# An antibody Fv against an Aspergillaceae cupin protein

The target was a cupin type-2 domain-containing protein from Aspergillaceae: MKARLDETEGNWATQRYLKADGREVSRVLGSCAERLNASTSSPRRQDTLSAVYHVIAGKGRSEVGGQTLEWKAGDTFCVPSWHAYQHFADVGETVYLYRFDDKPMITALGFYRSAEVDTEKLISD

The starting Fv, numbered sequentially along each chain (H: heavy, L: light, target residues unprefixed), was: VH: QVQLVQSGAEVKKPGSSVKVSCKASGGTLINLNFSWVRQAPGQGLEWMGGIIVVLDLINYAQKFQGRVTITADESTSTAYMELSSLRSEDTAVYYCAREYDNNPALAFWGQGTLVTVSS VL: DIVMTQSPDSLAVSLGERATINCKSSQSLELYPGLPDELAWYQQKPGQPPKLLIYWASTRASGVPDRFSGSGSGTDFTLTISSLQAEDVAVYYCQQTLTLRYTFGQGTKVEIK

Co-folded model of the target and the binder:
């Protein structure tokens, strides 16, 4: 997984774990890995998923629903449903994050929604 | 286009059971989310229950709990609804319906199956 | 379960005039602030299965004419037919899609006056 993240161009990369046939590894939970180069930020995201992040390497912070969460390798933090969030890597350190979320379940129930929060536009319009 | 084809009309005696099938074909939908909706003569729509096949999640309307059984066969893309202990007030047209992927609104409807319960 | 109540039960409107149908839910249908409410509208003509018109309170389904529009939020919703056509004679139903036990309104019959 780390090699695939590092082969991806840009300062931010994400890769979902999928079976060979393209399905999620579980009916209710999915997972992905994310890379954030030193001194950069991820896109700002907002969706109906609940996510748990584990910091594999590096340190930084996340803005989650108006709160700042500082973290380092070994820390775990959550992004609740419909909270806008963005990750920021500290200077001098590349960040690797592991994430679990409920995307397979929420999509099957028909309630997956997302927004492009960087433009302050809400989804579905 | 997605098509839903239901089994034919049935005449049943009170106290018996009926099982209606609904076969989905065509289109590119990934999720097999079926609902069953009935309509008695001159009456409105009544949601009976539904199944989210990938989750093995089955929900019944409270009114039908204990009398309705909803199942599906993923390999044939077919849903079934069985209603037991039939009464004359169960005379209705029974519809199956399917959702879009990631949208619970009922976008696709079968032709309906008339079930007549006569004493 | 969420109770859906429509008004009026029946409505007679002249061709080319506006028809307005109201739907009230016993609970808010808001999923999250800023997201569309979980409300659908259906049209059913005599002898036919229902047809989806509107989902997410105001989004028209594919192939639905522009004269149909949905509005409202929270517990109060409206289906508007801006210029009634002869083919719009039908019964119209609202449905909540917020909970897994979906519920329909009782229906509103629309006729030509």
């Amino acid at each position: 997984m780390k090699a695939r993240l590092d082969e991806t161009e840009g300062n931010w990369a994400t890769q979902r774990y999928l079976k060979a046939d393209g399905r999620e590894v579980s009916r209710v939970l999915g997972s992905c890995a994310e890379r954030l180069n030193a001194s950069t930020s991820s896109p700002r995201r907002q969706d109906t998923l609940s996510a748990v992040y584990h910091v594999i390497a590096g340190k930084g912070r996340s803005e989650v629903g108006g709160q700042t969460l500082e973290w380092k390798a070994g820390d775990t933090f959550c992004v609740p449903s419909w909270h806008a969030y963005q990750h920021f890597a500290d200077v001098g350190e590349t960040v690797y994050l592991y994430r679990f979320d409920d995307k397979p379940m929420i999509t099957a129930l028909g309630f997956y929604r997302s927004a492009e929060v960087d433009t302050e536009k809400l989804i579905s319009d | 286009q997605v098509q839903l084809v239901q089994s034919g009309a049935e005449v049943k005696k009170p106290g018996s059971s009926v099982k209606v099938s609904c076969k989905a074909s065509g289109g590119t939908l990934i999720n097999l989310n079926f609902s069953w909706v009935r309509q008695a003569p001159g009456q409105g729509l009544e949601w009976m229950g539904g199944i989210i096949v990938v989750l093995d999640l089955i929900n019944y309307a409270q009114k039908f709990q204990g009398r309705v059984t909803i199942t599906a066969d993923e390999s044939t893309s077919t849903a079934y609804m069985e209603l037991s202990s039939l009464r004359s007030e169960d005379t209705a047209v029974y519809y199956c319906a399917r959702e879009y992927d990631n949208n619970p609104a009922l976008a696709f409807w079968g032709q309906g199956t008339l079930v007549t319960v006569s004493s | 379960d969420i109770v859906m109540t429509q008004s009026p039960d029946s409505l007679a409107v002249s061709l080319g005039e506006r028809a307005t149908i109201n739907c009230k839910s016993s609970q808010s249908l808001e999923l999250y602030p800023g997201l569309p409410d979980e409300l659908a509208w259906y049209q059913q003509k005599p002898g036919q299965p229902p047809k989806l018109l509107i989902y997410w309170a105001s989004t028209r389904a594919s192939g639905v004419p522009d004269r149909f529009s949905g509005s409202g939020s929270g517990t109060d919703f409206t289906l508007t037919i801006s210029s009634l056509q002869a083919e719009d004679v039908a019964v119209y139903y609202c449905q909540q899609t917020l909970t897994l036990r979906y519920t329909f309104g009782q229906g509103t019959k629309v006729e030509i006056k």

All structures and binding effects were predicted rather than measured, and they may be mistaken.

## CDR-H2 and the light-chain loops

The variant carrying H:V54->T, H:R98->K and L:Y102->R was predicted to gain affinity over the starting design, and became the running best. In CDR-H2, H:T54 kept the hydrogen bond to R27, which used the binder's backbone. Neither H:98 in CDR-H3 nor L:102 in CDR-L3 touched the target consistently, before or after. Since H:N102 also lost contacts with T107, G110 and F111, the interface did not explain the gain. All three substitutions were carried forward.

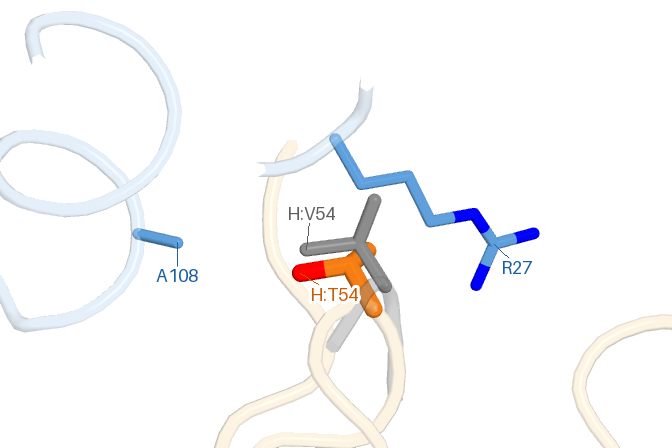
H:V54->T near R27 and A108, with the old side chain in gray, the new one in orange and target residues in blue. The close-ups each come from a single predicted structure, whose polar contacts are dashed; the description keeps to bonds found in a majority of the models.

With H:T54->E, H:L55->Y and L:E38->M, the Fv was expected to associate far less readily than the running best, and no reliable pose emerged. H:T54 had bonded to R27, H:L55 had rested against the helical residues M105, A108 and L109, and L:E38 in CDR-L1 had lain against F111 while forming a salt bridge with R113. Methionine could not supply that charge, and tyrosine may have been too bulky for the leucine's place.

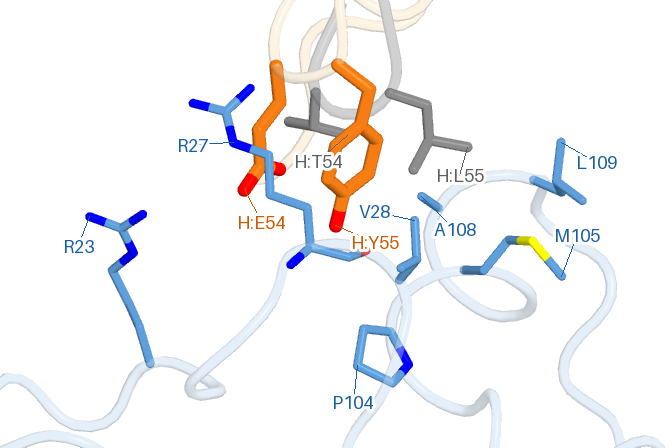
H:L55->Y and H:T54->E, laid onto the earlier pose, near R27, M105, A108 and L109.

Together, L:G34->Y, L:T97->K and L:L98->Y made predicted binding much weaker, again without a dependable pose. L:G34 in CDR-L1 had only grazed K121, and the two CDR-L3 residues had grazed F111, so there was little direct contact to lose. The larger side chains may have crowded the interface, or the loop may have needed glycine's flexibility.

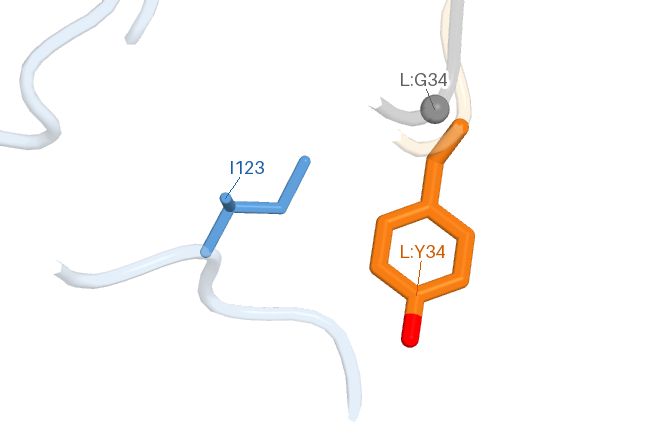
L:G34->Y, shown with target I123.

## The surface around F111 and R113

The design with L:E30->Q, L:L35->F and L:E38->D, all in CDR-L1, was modelled to bind worse than the running best. L:30 stayed out of contact, while L:F35 added T48 to the leucine's partners, W82 and R113. L:D38 retained the salt bridge to R113 but, being one methylene shorter, no longer reached F111. The pose shifted: CDR-H2 picked up T107 and E24, but H:I52 left A108 and L109, and H:N33 lost its hydrogen bond to the A108 backbone. The new contacts apparently did not repay these losses.

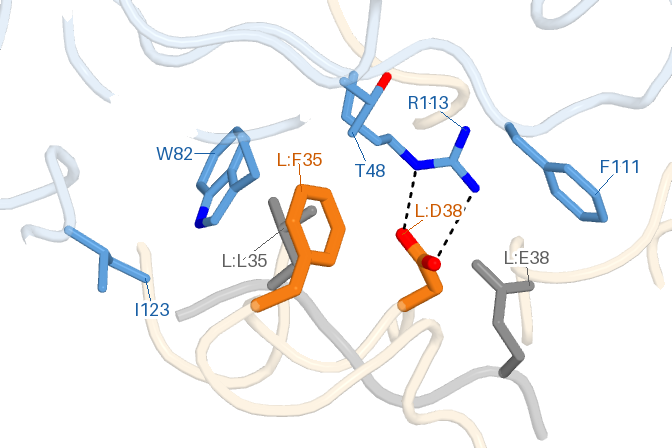
L:L35->F and L:E38->D among T48, W82, F111 and R113.

A variant combining H:N31->D, H:T54->E and L:E38->D was predicted to lose affinity. H:D31 in CDR-H1 gave up a faint contact with T107 and A108, whereas H:E54 kept the backbone bond to R27 and also leaned against that residue. L:D38 again held R113 without touching F111, and H:P104 and L:L31 lost F111 too. Uncovering this aromatic ring was a plausible cost.

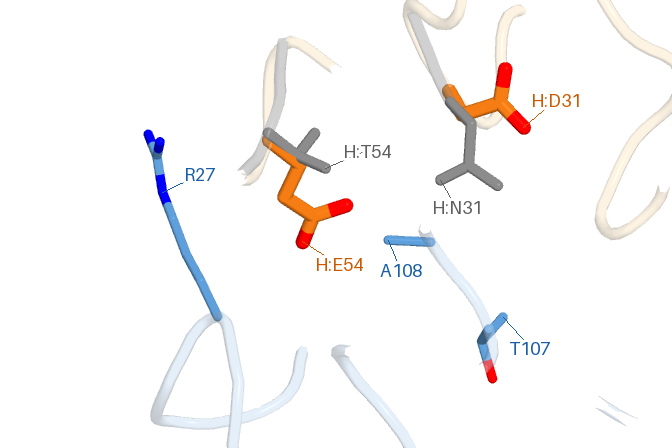
H:T54->E and H:N31->D near R27, T107 and A108.

After H:N33->G, H:D101->G and L:E38->D, computed association was far poorer than for the running best. Glycine in CDR-H1 removed the side chain that had bonded to the A108 backbone, and glycine in CDR-H3 ended a marginal contact with T107. L:D38 kept only its salt bridge, and in the shifted pose H:P104 also came off F111. The glycines may additionally have loosened both loops.

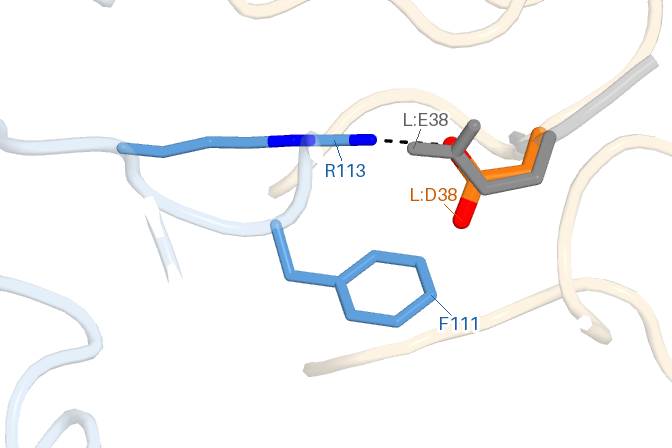
L:E38->D beside F111 and R113.

## The loops around T107 to F111

The substitutions H:N33->W, H:D101->L and L:L100->Y made modelled binding far weaker. As the pose moved, H:L101 settled against T107, L:Y100 in CDR-L3 against L109, and H:L55 against V28. H:W33, however, lost the hydrogen bond to A108 and found no lasting partner. Extra nonpolar contact seemed a poor exchange for a well-placed polar bond, although no substitution was tested alone.

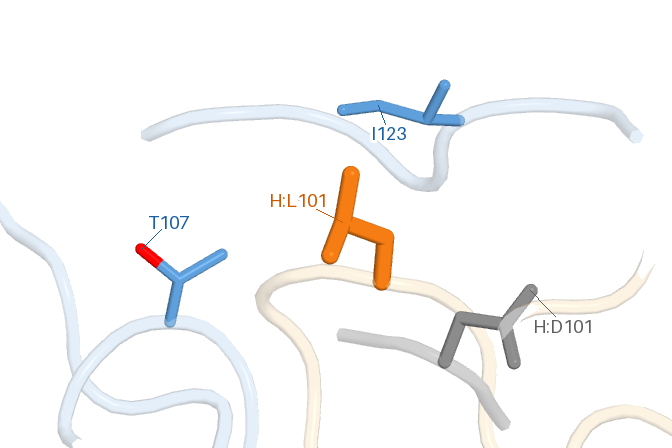
H:D101->L with T107 and I123.

The H:I52->M, H:N103->S and H:P104->Y variant was predicted to bind much worse, and could not be placed on the target with confidence. H:I52 in CDR-H2 had covered A108 and L109, while in CDR-H3 H:N103 had brushed G110 and H:P104 had lain against F111. Branched isoleucine and cyclic proline are both conformationally restricted, so replacing them may have cost shape as well as contact.

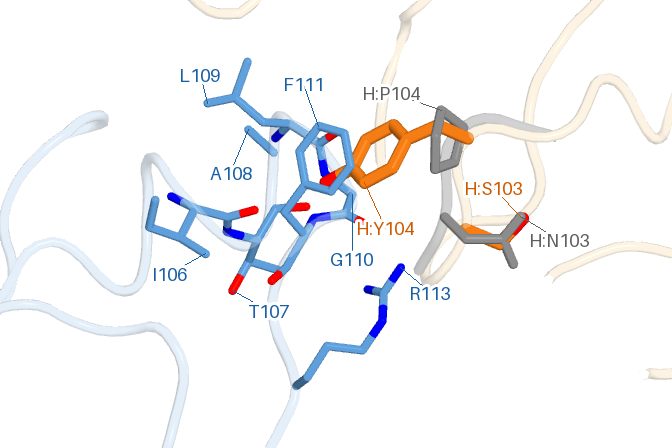
H:P104->Y and H:N103->S, laid onto the earlier pose, along I106 to F111 and R113.

The CDR-L1 combination L:L31->F, L:P33->S and L:E38->K was expected to lose affinity. L:F31 stayed on F111 but traded R113 for T48, and L:S33 preserved the backbone hydrogen bond to W82. Lysine at L:38 was long enough to touch F111 but could not form the salt bridge with R113. Aspartate had shown the opposite defect, suggesting that glutamate suited this position by offering both reach and negative charge.

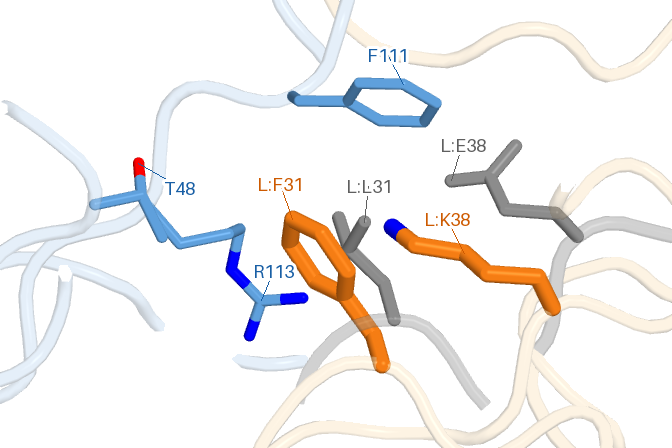
L:L31->F and L:E38->K near T48, F111 and R113.

## CDR-H1 and CDR-H3

With H:T28->R, H:N33->Q and H:Y100->R, the Fv was predicted to associate more readily than the running best. H:Y100 had made no persistent contact, but H:R100 lay against I123 and formed a salt bridge with the C-terminal D125. Arginine suited this site by combining a long aliphatic stem with a charged tip. H:R28, replacing a threonine with no partner, just reached D125, and H:Q33 preserved the amide's bond to the A108 backbone.

The pose shifted, bringing H:N31 onto A108 and giving H:N102 a backbone-to-backbone hydrogen bond with T107. H:T54 now rested against R27 instead of bonding to it, and L:P33 lost its bond to W82. The new hold on the target's tail was a likely contributor, though its effect was not isolated. This design became the running best, with all three substitutions retained.

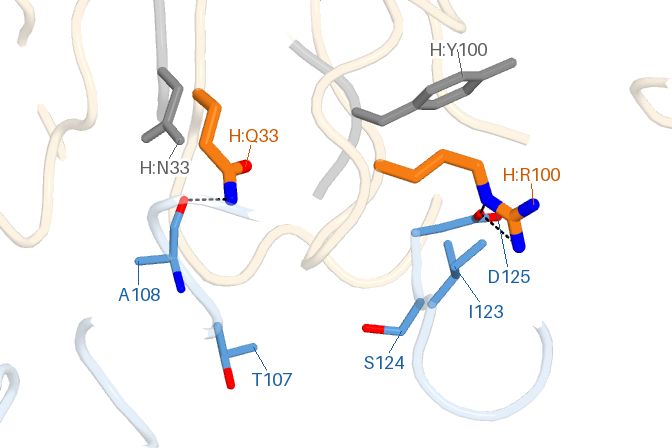
H:N33->Q and H:Y100->R with T107, A108, I123, S124 and D125.

Introducing H:N102->T, H:N103->L and L:W56->L made predicted binding far weaker. In the running best, H:N102 had nestled against T107, G110 and Y112 and bonded to the backbones of T107, F111, Y112 and L122; threonine merely skimmed E120 and S124. H:L103 lost the asparagine's contact with I123. In CDR-L2, the broad ring of L:W56 had spanned R113, T119, E120 and I123, whereas leucine scarcely reached R113. The shifted pose also pulled H:Q33 from A108 and H:P104 from G110 and F111, which new contacts with R113 and W82 apparently could not offset.

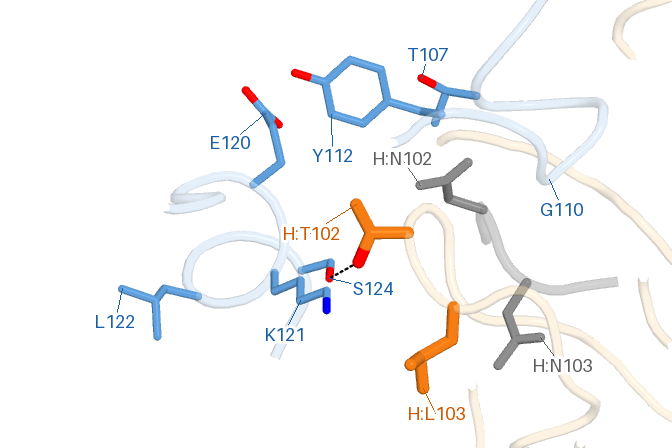
H:N102->T and H:N103->L near T107, G110, Y112, E120, L122 and S124.

The H:R28->Y, H:Q33->K and H:N102->V variant was computed to bind much worse. H:Y28 lost touch with D125, and H:K33 only brushed T107 in place of bonding to A108. Valine, having no amide, could not reproduce the H:N102 network and instead met S114 through packing and a backbone bond. The pose moved, separating H:N31 from A108 and R27 from both H:T54 and its framework salt-bridge partner, H:E74.

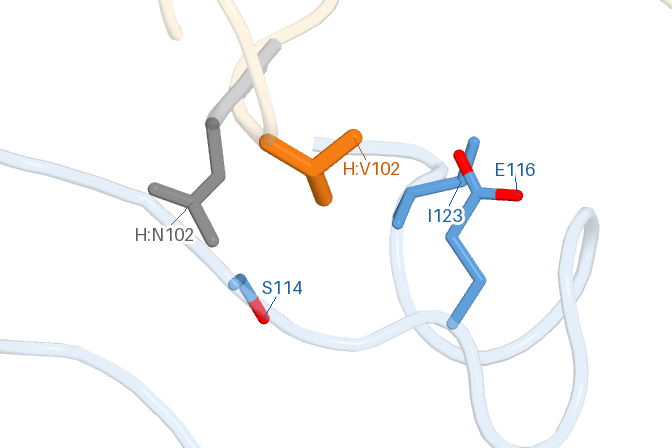
H:N102->V near S114, E116 and I123, with the old binder laid onto the new pose.

## The light-chain side of the interface

The design bearing L:L35->I, L:W56->R and L:L98->Y was predicted to lose a great deal of affinity. L:I35 kept W82 and R113, and L:98 remained marginal to F111. L:R56, however, retained only R113 of the tryptophan's partners and set a positive charge beside it. L:P36 gained a backbone bond to R113, but H:N102, H:P104 and L:L31 all lost their hold on F111. As with leucine, the missing aromatic surface probably mattered, here compounded by repulsion.

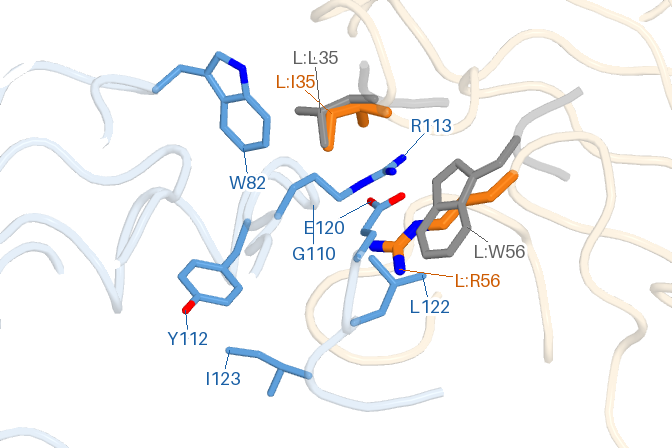
L:W56->R and L:L35->I near W82, R113, E120 and I123.

With H:R28->H, H:N103->L and L:L35->M, the Fv was expected to associate much less readily, and adopted a different pose. H:H28 did not reach D125, and H:L103 again failed to engage I123. L:M35 added T48 to W82 and R113, as phenylalanine had done. The losses at the target's tail may have mattered, but these few changes did not fully explain the rearrangement.

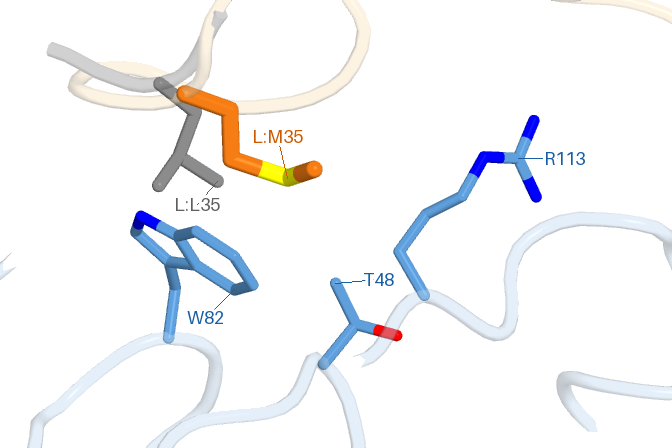
L:L35->M with T48, W82 and R113, the old binder laid onto the new pose.

H:Q33->L, H:N103->W and L:L31->M together made modelled binding much weaker. Leucine could not donate a side-chain hydrogen bond to A108 and hardly touched it, while H:W103 lost I123 despite its size. L:M31 kept F111 and added R113, and L:P33 regained W82. In the shifted pose, though, H:N102 left T107 and H:T54 left R27. Exchanging heavy-chain amides for hydrophobic groups again appeared costly.

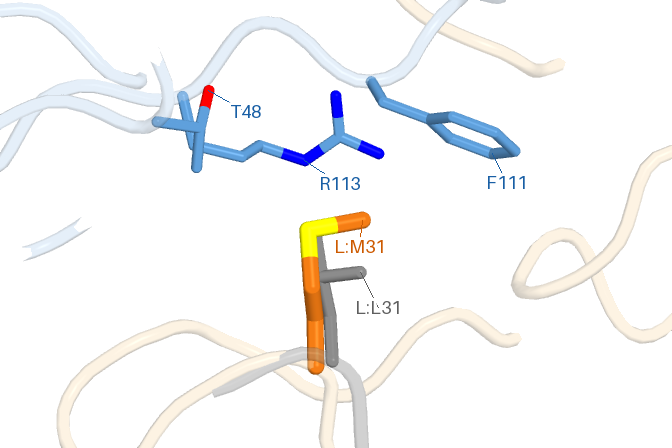
L:L31->M near T48, F111 and R113.

## The helix from M105 to L109

The H:L55->F, L:E38->D and L:T97->I variant was predicted to bind worse, in a different pose. H:F55 abandoned M105, A108 and L109 for E24, P104 and T107, with a backbone bond to R27. L:I97 exchanged a faint F111 contact for a backbone bond to R113, and L:D38 once more kept the salt bridge without F111. Taken with the earlier tyrosine, this suggested that the helix face accommodated leucine better than an aromatic ring.

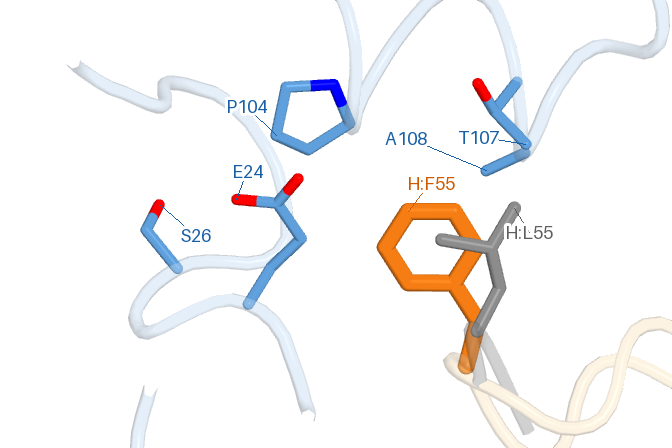
H:L55->F near E24, P104, T107 and A108, with the old binder laid onto the new pose.

The combination H:N102->L, L:L31->M and L:L100->V was expected to lose much of the running best's affinity. In another altered pose, L:M31 touched F111 and R113, and L:V100 grazed G110 as well as L109. H:L102 lost the entire asparagine network and lay against E116 instead. Leucine is close to asparagine in size, so the missing amide was a likelier cause than bulk.

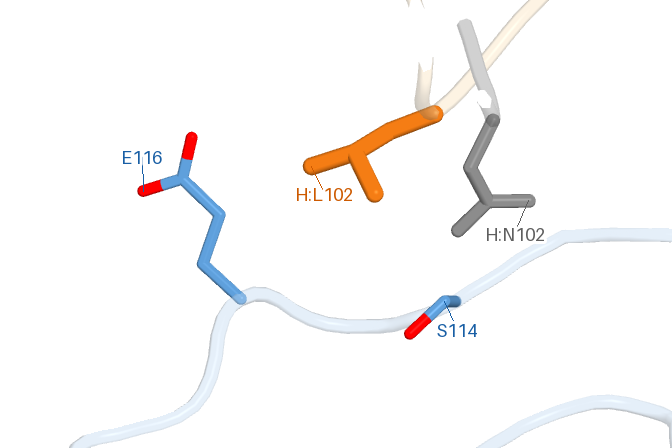
H:N102->L near S114 and E116, with the old binder laid onto the new pose.

## What the target favored

The best design overall carried H:T28->R, H:N33->Q, H:V54->T, H:R98->K, H:Y100->R and L:Y102->R. It was predicted to bind far better than the starting Fv, with moderate confidence in the modelled interface.

Its sequence was: VH: QVQLVQSGAEVKKPGSSVKVSCKASGGRLINLQFSWVRQAPGQGLEWMGGIIVTLDLINYAQKFQGRVTITADESTSTAYMELSSLRSEDTAVYYCAKERDNNPALAFWGQGTLVTVSS VL: DIVMTQSPDSLAVSLGERATINCKSSQSLELYPGLPDELAWYQQKPGQPPKLLIYWASTRASGVPDRFSGSGSGTDFTLTISSLQAEDVAVYYCQQTLTLRRTFGQGTKVEIK

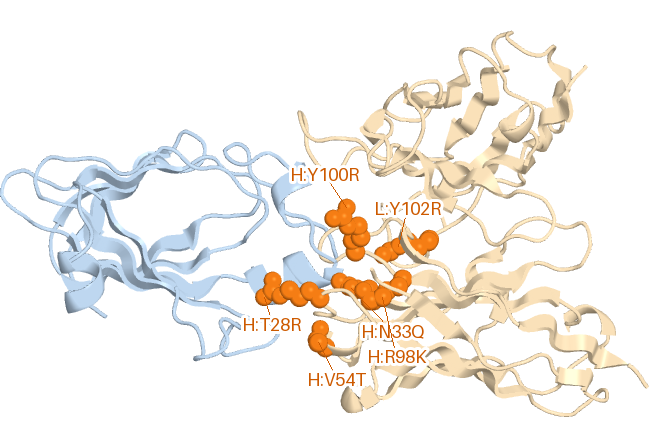
The whole final complex, with the target in pale blue, the binder in pale orange and side chains that differ from the start as orange spheres.

Because substitutions always came in groups, the preferences at single positions remained inferences. The predictions favored amides facing the target's exposed backbone: asparagine or glutamine at H:33 for A108, and asparagine at H:102 for F111, Y112 and L122. At the tail, they favored arginine at H:100 for I123 and D125, with H:N103 alongside.

Around these polar contacts, they favored compact nonpolar side chains: H:I52 and H:L55 on the helix, H:P104 and L:L31 on F111, and L:L35 on W82 and R113. L:Y32, never varied, met T48, S81 and W82. R113 was best served by glutamate at L:38, long enough to cover F111 too, and by tryptophan at L:56, which extended to I123.

The predictions argued against positive charge next to R113, a shorter acid at L:38, aromatic rings at H:55, and hydrophobic replacements for the amides at H:33, H:102 and H:103. Designs that added contacts elsewhere while giving up A108, F111 or the H:N102 network generally fared worse.